# Side-chain substitutions in a minibinder against a DUF507 protein

The target was a DUF507 domain-containing protein from the Nitrospinae/Tectomicrobia group, possibly a single domain of the full protein. Its binding site combined a hydrophobic surface formed by several helices, an exposed strand edge and a stretch of acidic residues.

Target sequence: MRISREKINHLSNLIVKDLEDSEDVSFLGETTDVRINIVRAITNELTIDDDIDEEVRRVLSSYSSRLIEGTREWEILYVKHYEQEATRRGV

Starting design, an 86-residue minibinder: DKEDEKEFKKVKKLAPEFMEELAEEYGKKKHAKSILNIALKILANIKFDKKGGKKAIKRFISSLYKLLADLFSKDDKLKKKKKKKK

Here is the predicted structure of the unmutated complex.
Amino acid sequence: MRISREKINHLSNLIVKDLEDSEDVSFLGETTDVRINIVRAITNELTIDDDIDEEVRRVLSSYSSRLIEGTREWEILYVKHYEQEATRRGV
Amino acid sequence: DKEDEKEFKKVKKLAPEFMEELAEEYGKKKHAKSILNIALKILANIKFDKKGGKKAIKRFISSLYKLLADLFSKDDKLKKKKKKKK
């Protein structure tokens, strides 16, 4: 399932406001372009994370139907496979 | 400017350290890399003034972490990992 576009837009507005309120920061370009790049950055990372999460869950399900999500064993394997899949994708 | 490039390289080196500190403090370590990636992409769109120091970078990273951590824990990941705990 995808994160709502409205939530991503809201977050991007909050980030832009935080940067604009910062005395030591200025934008490299127009505010609208920076906001678009922030939306793109958030969207890309959430999509990559969701895709990796789905693949890792598929792999873990193939290990055993008795590997229970939320257990320490599951979490250790999840982190390991997440890192492997992220590396394979170059992320 | 050469000085601006050198300062930006320092920012890129410091950001992971601050992310690791914040992830430990706020308890969301597995999302720290994703948040760091977003932070680095955003940092490429801004310029710190000459007095932008370690403190300003840490403040920016801290704000980003807080805003984005809820996103990773409340939306699709929470729905897909209903039983996963922090």

At the start, the binder's second and third helices lay against the target's helices, and its short strand paired with the target backbone from D24 to L28. Each candidate was made from the running best and compared with it. All structures and binding changes described here were computed predictions, not experimental observations.

## 1. K79→R

With the K79→R variant, binding to the target was expected to increase relative to the starting design. Binder K79, in the third helix, had made no lasting contact. Arginine formed salt bridges with target D49, D50 and D53 and rested against D53, although it also approached the like-charged target R2. Its broad guanidinium group probably spanned this acidic cluster better than lysine's amine. The substitution was carried forward.

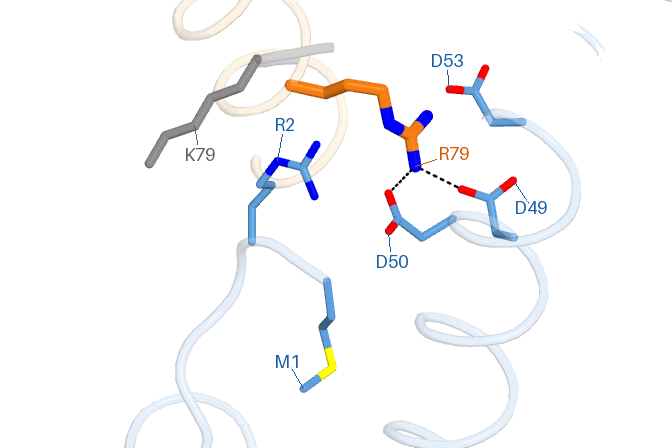
Binder K79→R, with the old side chain in gray, the new one in orange, and target residues including R2, D49, D50 and D53 in blue. Only one of the repeated predictions is pictured each time, with dashes for its possible hydrogen bonds; the description keeps to bonds found in a majority of the models.

## 2. K47→Q, L71→V and R79→H

The K47→Q, L71→V, R79→H form of the binder was predicted to grip the target less tightly. In the strand, Q47 preserved the backbone hydrogen bond to target S26. In the third helix, V71 touched target L46 in place of I3 and L11, while H79 lost the salt bridges to the acidic cluster. Either helix substitution could have been responsible, and none of the three was kept.

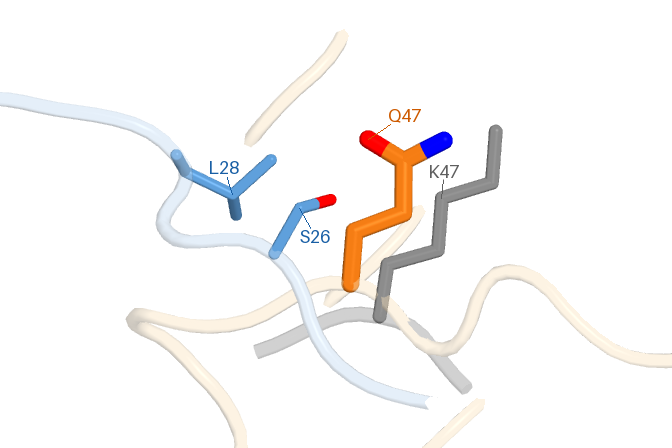
Binder K47→Q beside target S26 and L28.

## 3. L67→R

L67→R left predicted binding about unchanged. Leucine at this third-helix position had contacted target L11. Arginine kept that contact, reached L14 and formed a salt bridge with target D18, but binder K30 and N37 lost contacts with target Y78 and E45, respectively. The gains and losses may have cancelled, and the running best was retained.

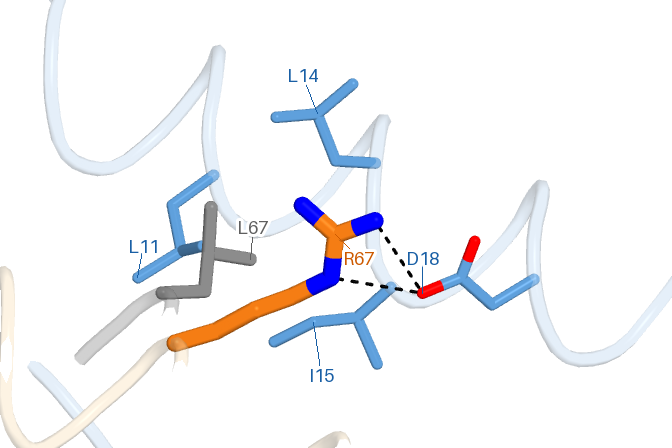
Binder L67→R among target L11, L14, I15 and D18.

## 4. D75→I

Bearing D75→I, the binder was predicted to bind more strongly. Aspartate in the third helix had hydrogen-bonded to the backbone of target R2 and I3, but lay close to the negative charge of target D49. Isoleucine gave up those bonds while staying against target I3 and L46. A nonpolar side chain probably suited these neighbours better and relieved the repulsion. This candidate became the running best.

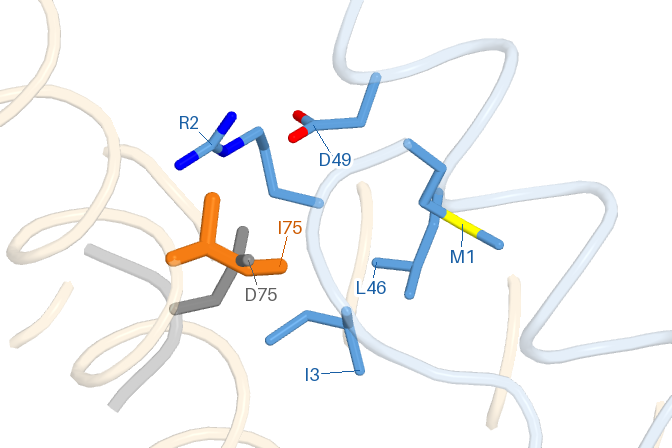
Binder D75→I near target R2, I3, L46 and D49.

## 5. N37→H, K47→Y and R59→Y

Together, N37→H, K47→Y and R59→Y rendered the binder far less potent in modelled binding. Previously, binder N37 had hydrogen-bonded to target E45, K47 had paired with the backbone of target S26, and R59 had formed a salt bridge with target D24. The candidate could not be placed reliably on the target, so no new contacts could explain the decline. It was discarded.

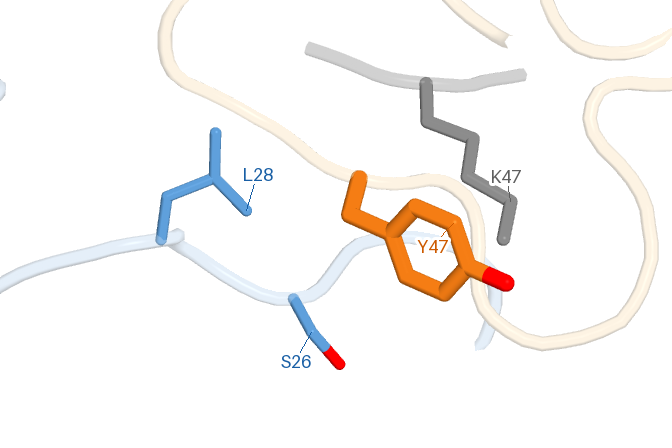
Binder K47→Y with target S26 and L28.

## 6. D49→L, R59→K and K83→F

With D49→L, R59→K and K83→F, binding was expected to stay roughly level with the running best. Binder L49, in the loop after the strand, kept the backbone hydrogen bond to target D24. In the third helix, K59 lost the salt bridge to D24, and F83 exchanged one with target E69 for packing against target R57. Those bridges seemed dispensable or compensated. The substitutions were not adopted.

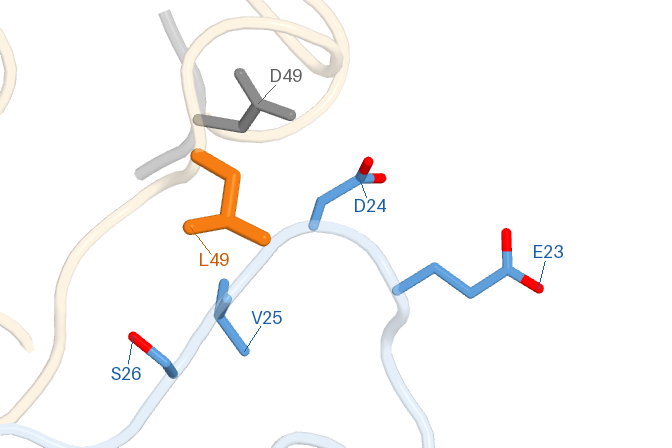
Binder D49→L alongside target E23, D24, V25 and S26.

## 7. L67→R, K74→E and K85→N

The L67→R, K74→E, K85→N form was predicted to hold the target more tightly. All three positions lay in the third helix. R67 again added contact with target L14 and a salt bridge to D18. Whereas K74 had only grazed target I3, E74 paired with target K7. Position 85 made no persistent contact before or after.

Because L67→R alone had been neutral in an earlier background, the charge pair at E74 was a plausible contributor, though it was not isolated. All three substitutions were carried forward.

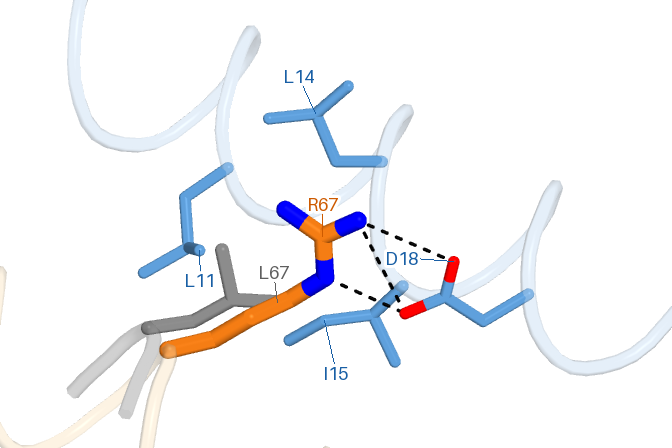
Binder L67→R facing target L11, L14, I15 and D18.

## 8. K33→E, F48→Q and L78→F

K33→E, F48→Q and L78→F greatly weakened predicted binding. In the second helix, K33 had lain along target Y82, E83 and A86 and hydrogen-bonded to the V91 backbone. Glutamate held none of these contacts, perhaps because E83 repelled it. Binder Q48 lost the packing that phenylalanine had made with target V25, and F78 touched target R2 but no longer M1 or I3. The cost could not be divided among these losses, and the candidate was dropped.

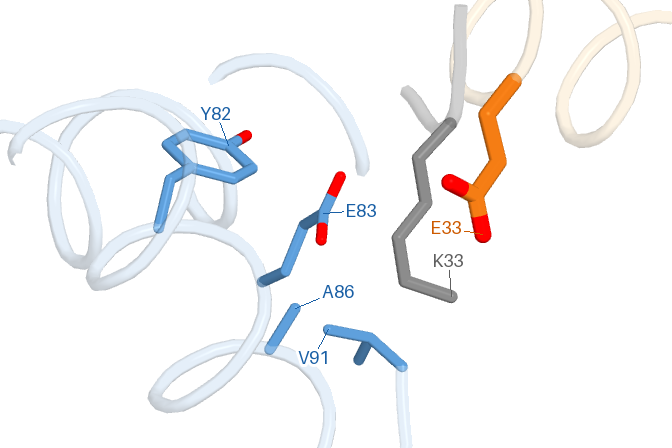
Binder K33→E with target Y82, E83, A86 and V91.

## 9. F48→M, R59→A and L78→Y

F48→M, R59→A and L78→Y made the binder neither clearly more nor less potent in computed binding. M48 lost contact with target V25, A59 lost the salt bridge to target D24, and Y78 retained only target R2. New contacts elsewhere, including binder F60 against target I15, may have compensated. The running best stood. Tolerance of similar losses at positions 48 and 78 pointed tentatively to K33→E as a liability in candidate 8.

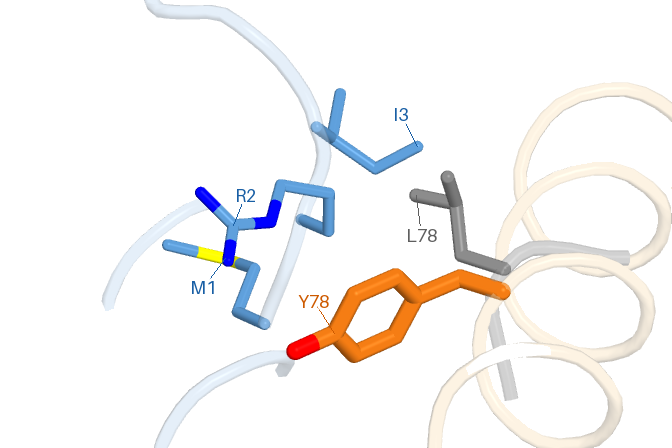
Binder L78→Y next to target M1, R2 and I3.

## 10. L78→I

For the L78→I variant, binding was expected to remain about level. Leucine in the third helix had covered target M1, R2 and I3, and isoleucine kept R2 and I3. Contact with the target's first residue therefore appeared to matter little. Leucine was retained.

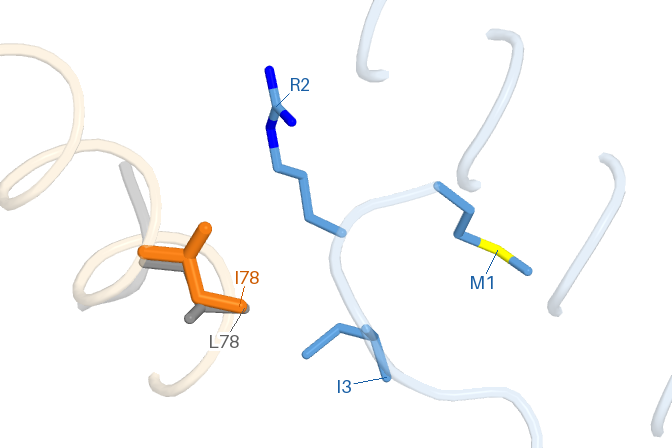
Binder L78→I at target M1, R2 and I3.

## 11. K47→R, L68→Y and F72→S

The K47→R, L68→Y, F72→S form was predicted to grip the target far less tightly. R47 maintained the strand contacts with target S26 and L28. In the third helix, S72 lost phenylalanine's packing against target L46, while Y68 reached L46 from a position where leucine had only brushed target L11. Introducing polar groups and redistributing bulk on this hydrophobic face probably disturbed the fit, although no substitution was tested separately. None was kept.

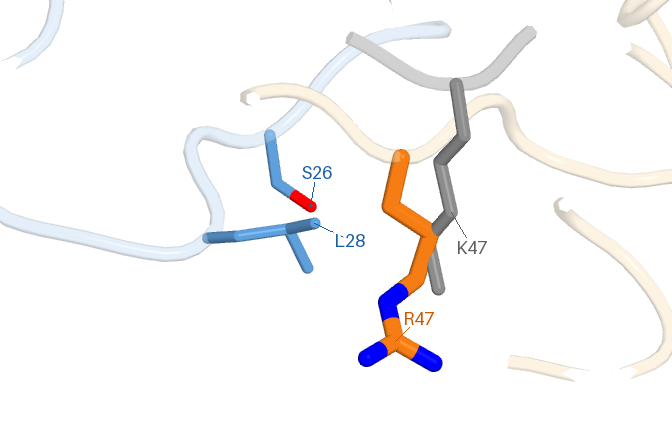
Binder K47→R alongside target S26 and L28.

## 12. I46→Q

I46→Q sharply weakened modelled binding. Isoleucine had projected from the binder's strand into a hydrophobic patch formed by target L19, V25 and F27. Glutamine left that patch and touched target V34 instead. Burying an amide without hydrogen-bond partners is costly, which likely explained its failure to replace isoleucine as an anchor. The substitution was rejected.

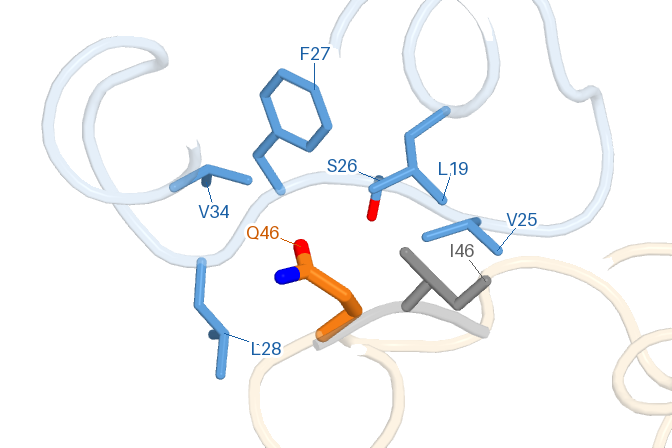
Binder I46→Q among target L19, V25, F27 and V34.

## 13. L71→Y

Carrying L71→Y, the binder was predicted to bind much less strongly. Tyrosine kept leucine's contacts with target I3, L11 and L46, added K7 and I8, and hydrogen-bonded to the I8 backbone. Meanwhile, binder K33 lost its packing against target Y82, E83 and A86. The added contacts may have reflected crowding, with the larger, more polar ring wedged into a space suited to leucine. The running best was unchanged.

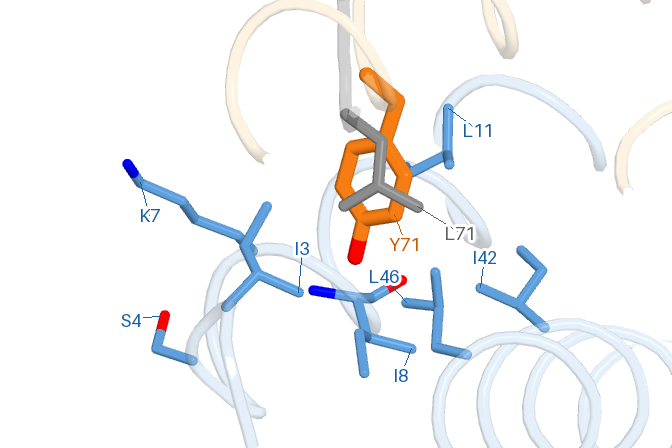
Binder L71→Y surrounded by target I3, K7, I8, L11 and L46.

## 14. G52→N, R59→Q and I75→A

G52→N, R59→Q and I75→A rendered the binder less potent in predicted binding. Loop residue N52 settled against target D24, Q59 lost the salt bridge to it, and A75 touched target I3 but no longer L46. Since candidates 6 and 9 had lost the same bridge without clear cost, reduced packing at position 75 was a likelier cause, though an effect of replacing the flexible glycine remained possible. The candidate was set aside.

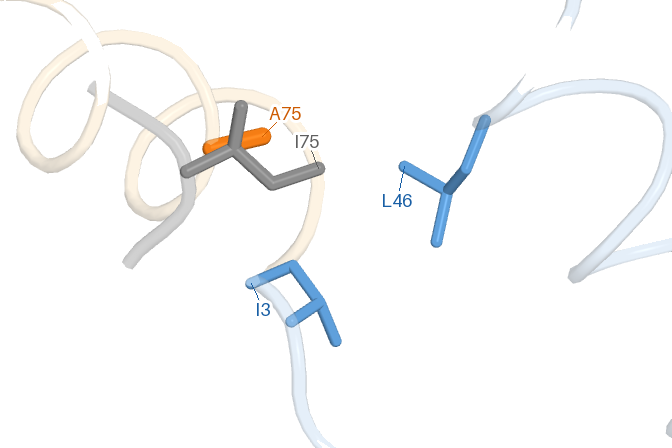
Binder I75→A beside target I3 and L46.

## 15. K30→I

With K30→I, binding was expected to decrease relative to the running best. Lysine in the second helix had rested on target Y78, near the like-charged R57. Isoleucine removed that repulsion and contacted target Y78, V79 and Y82, but nearby binder K33 lost its packing. The seemingly favorable contacts at position 30 did not explain the result. Lysine was kept.

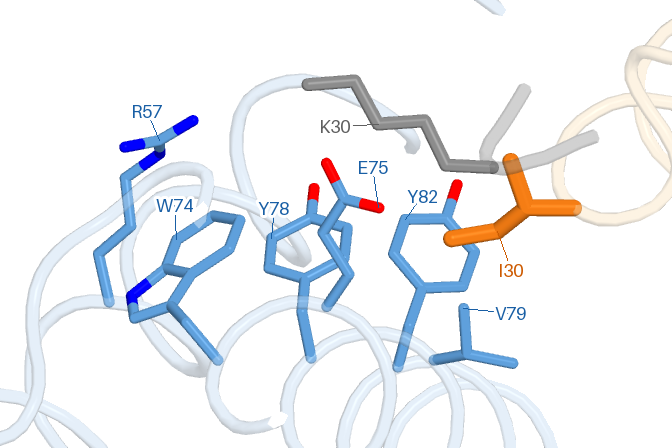
Binder K30→I near target R57, Y78, V79 and Y82.

## 16. D49→E

The D49→E form of the binder was predicted to grip the target about as tightly. The longer acidic residue preserved both the backbone hydrogen bond and the packing with target D24, consistent with a loop contact that depended little on side-chain length. It was not carried forward.

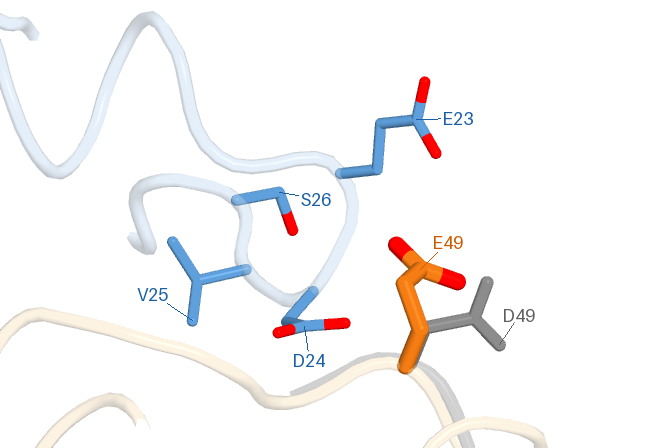
Binder D49→E with target E23, D24, V25 and S26.

## 17. D49→N

Binder D49→N left computed binding essentially unchanged. Asparagine removed the negative charge and made the same contacts with target D24. Together with the leucine and glutamate variants, this suggested that the position worked mainly through its backbone. Aspartate remained.

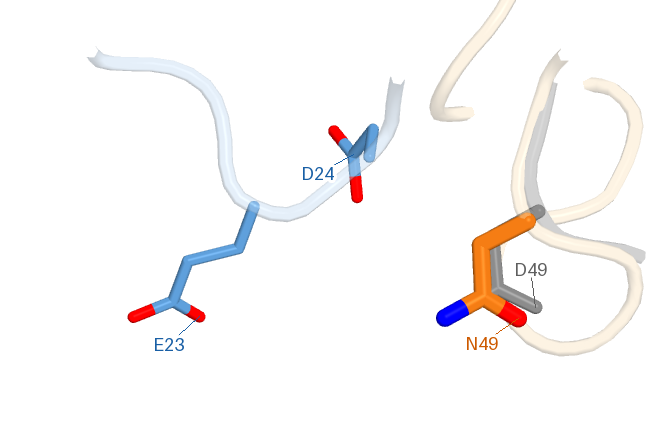
Binder D49→N beside target E23 and D24.

## 18. D4→N

Bearing D4→N, the binder was predicted to bind with similar strength. Both side chains at this first-helix position only skimmed target L28. Binder K33 lost contact with target Y82 and E83 here too, as in the neutral candidate 17, so those losses alone were a poor explanation for earlier declines. The substitution was not adopted.

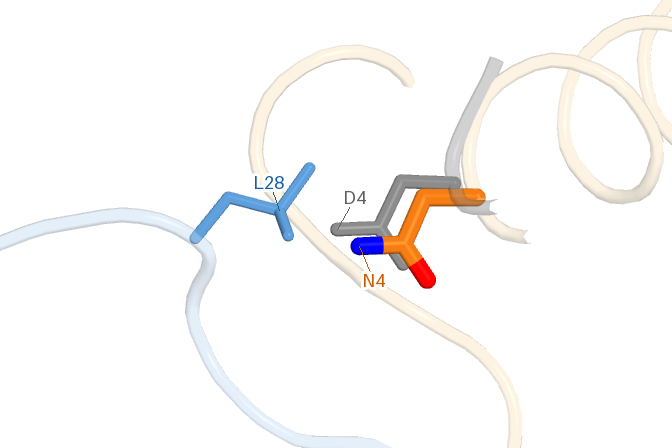
Binder D4→N near target L28.

## The final design and what the predictions favored

Candidate 7 was the best overall. It carried L67→R, K74→E, D75→I, K79→R and K85→N, all in the third helix. Its predicted binding was far better than that of the starting design, and its interface was modelled with confidence.

Final sequence: DKEDEKEFKKVKKLAPEFMEELAEEYGKKKHAKSILNIALKILANIKFDKKGGKKAIKRFISSLYKRLADLFSEIDKLRKKKKKNK

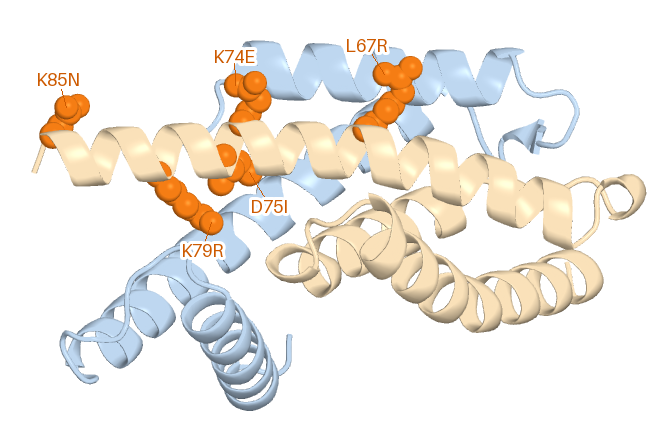
The whole final complex, with the target in pale blue, the binder in pale orange and side chains that differ from the start as orange spheres.

The predictions favored a closely fitted hydrophobic centre. The clearest preferences were for aliphatic side chains: binder I46 against target L19, V25 and F27, binder L71 against target I3, L11 and L46, and binder I75 against target I3 and L46. Binder I38, I42, F60, L64 and F72 extended this surface, while positions 45, 47 and 49 paired with the target backbone.

Around that centre, they favored complementary charges, most clearly binder R79 facing target D49, D50 and D53. Binder R67 opposite target D18 and binder E74 opposite target K7 improved predicted binding as parts of a combined change. Binder positions 4, 49 and 78 tolerated conservative replacements.

The predictions disfavored a polar residue at binder position 46, a bulky tyrosine at 71 and isoleucine in place of K30. Less certainly, because the substitutions came in groups, they also argued against reversing the charge of binder K33, replacing R79 with histidine, or shrinking the hydrophobic side chains at 71, 72 and 75.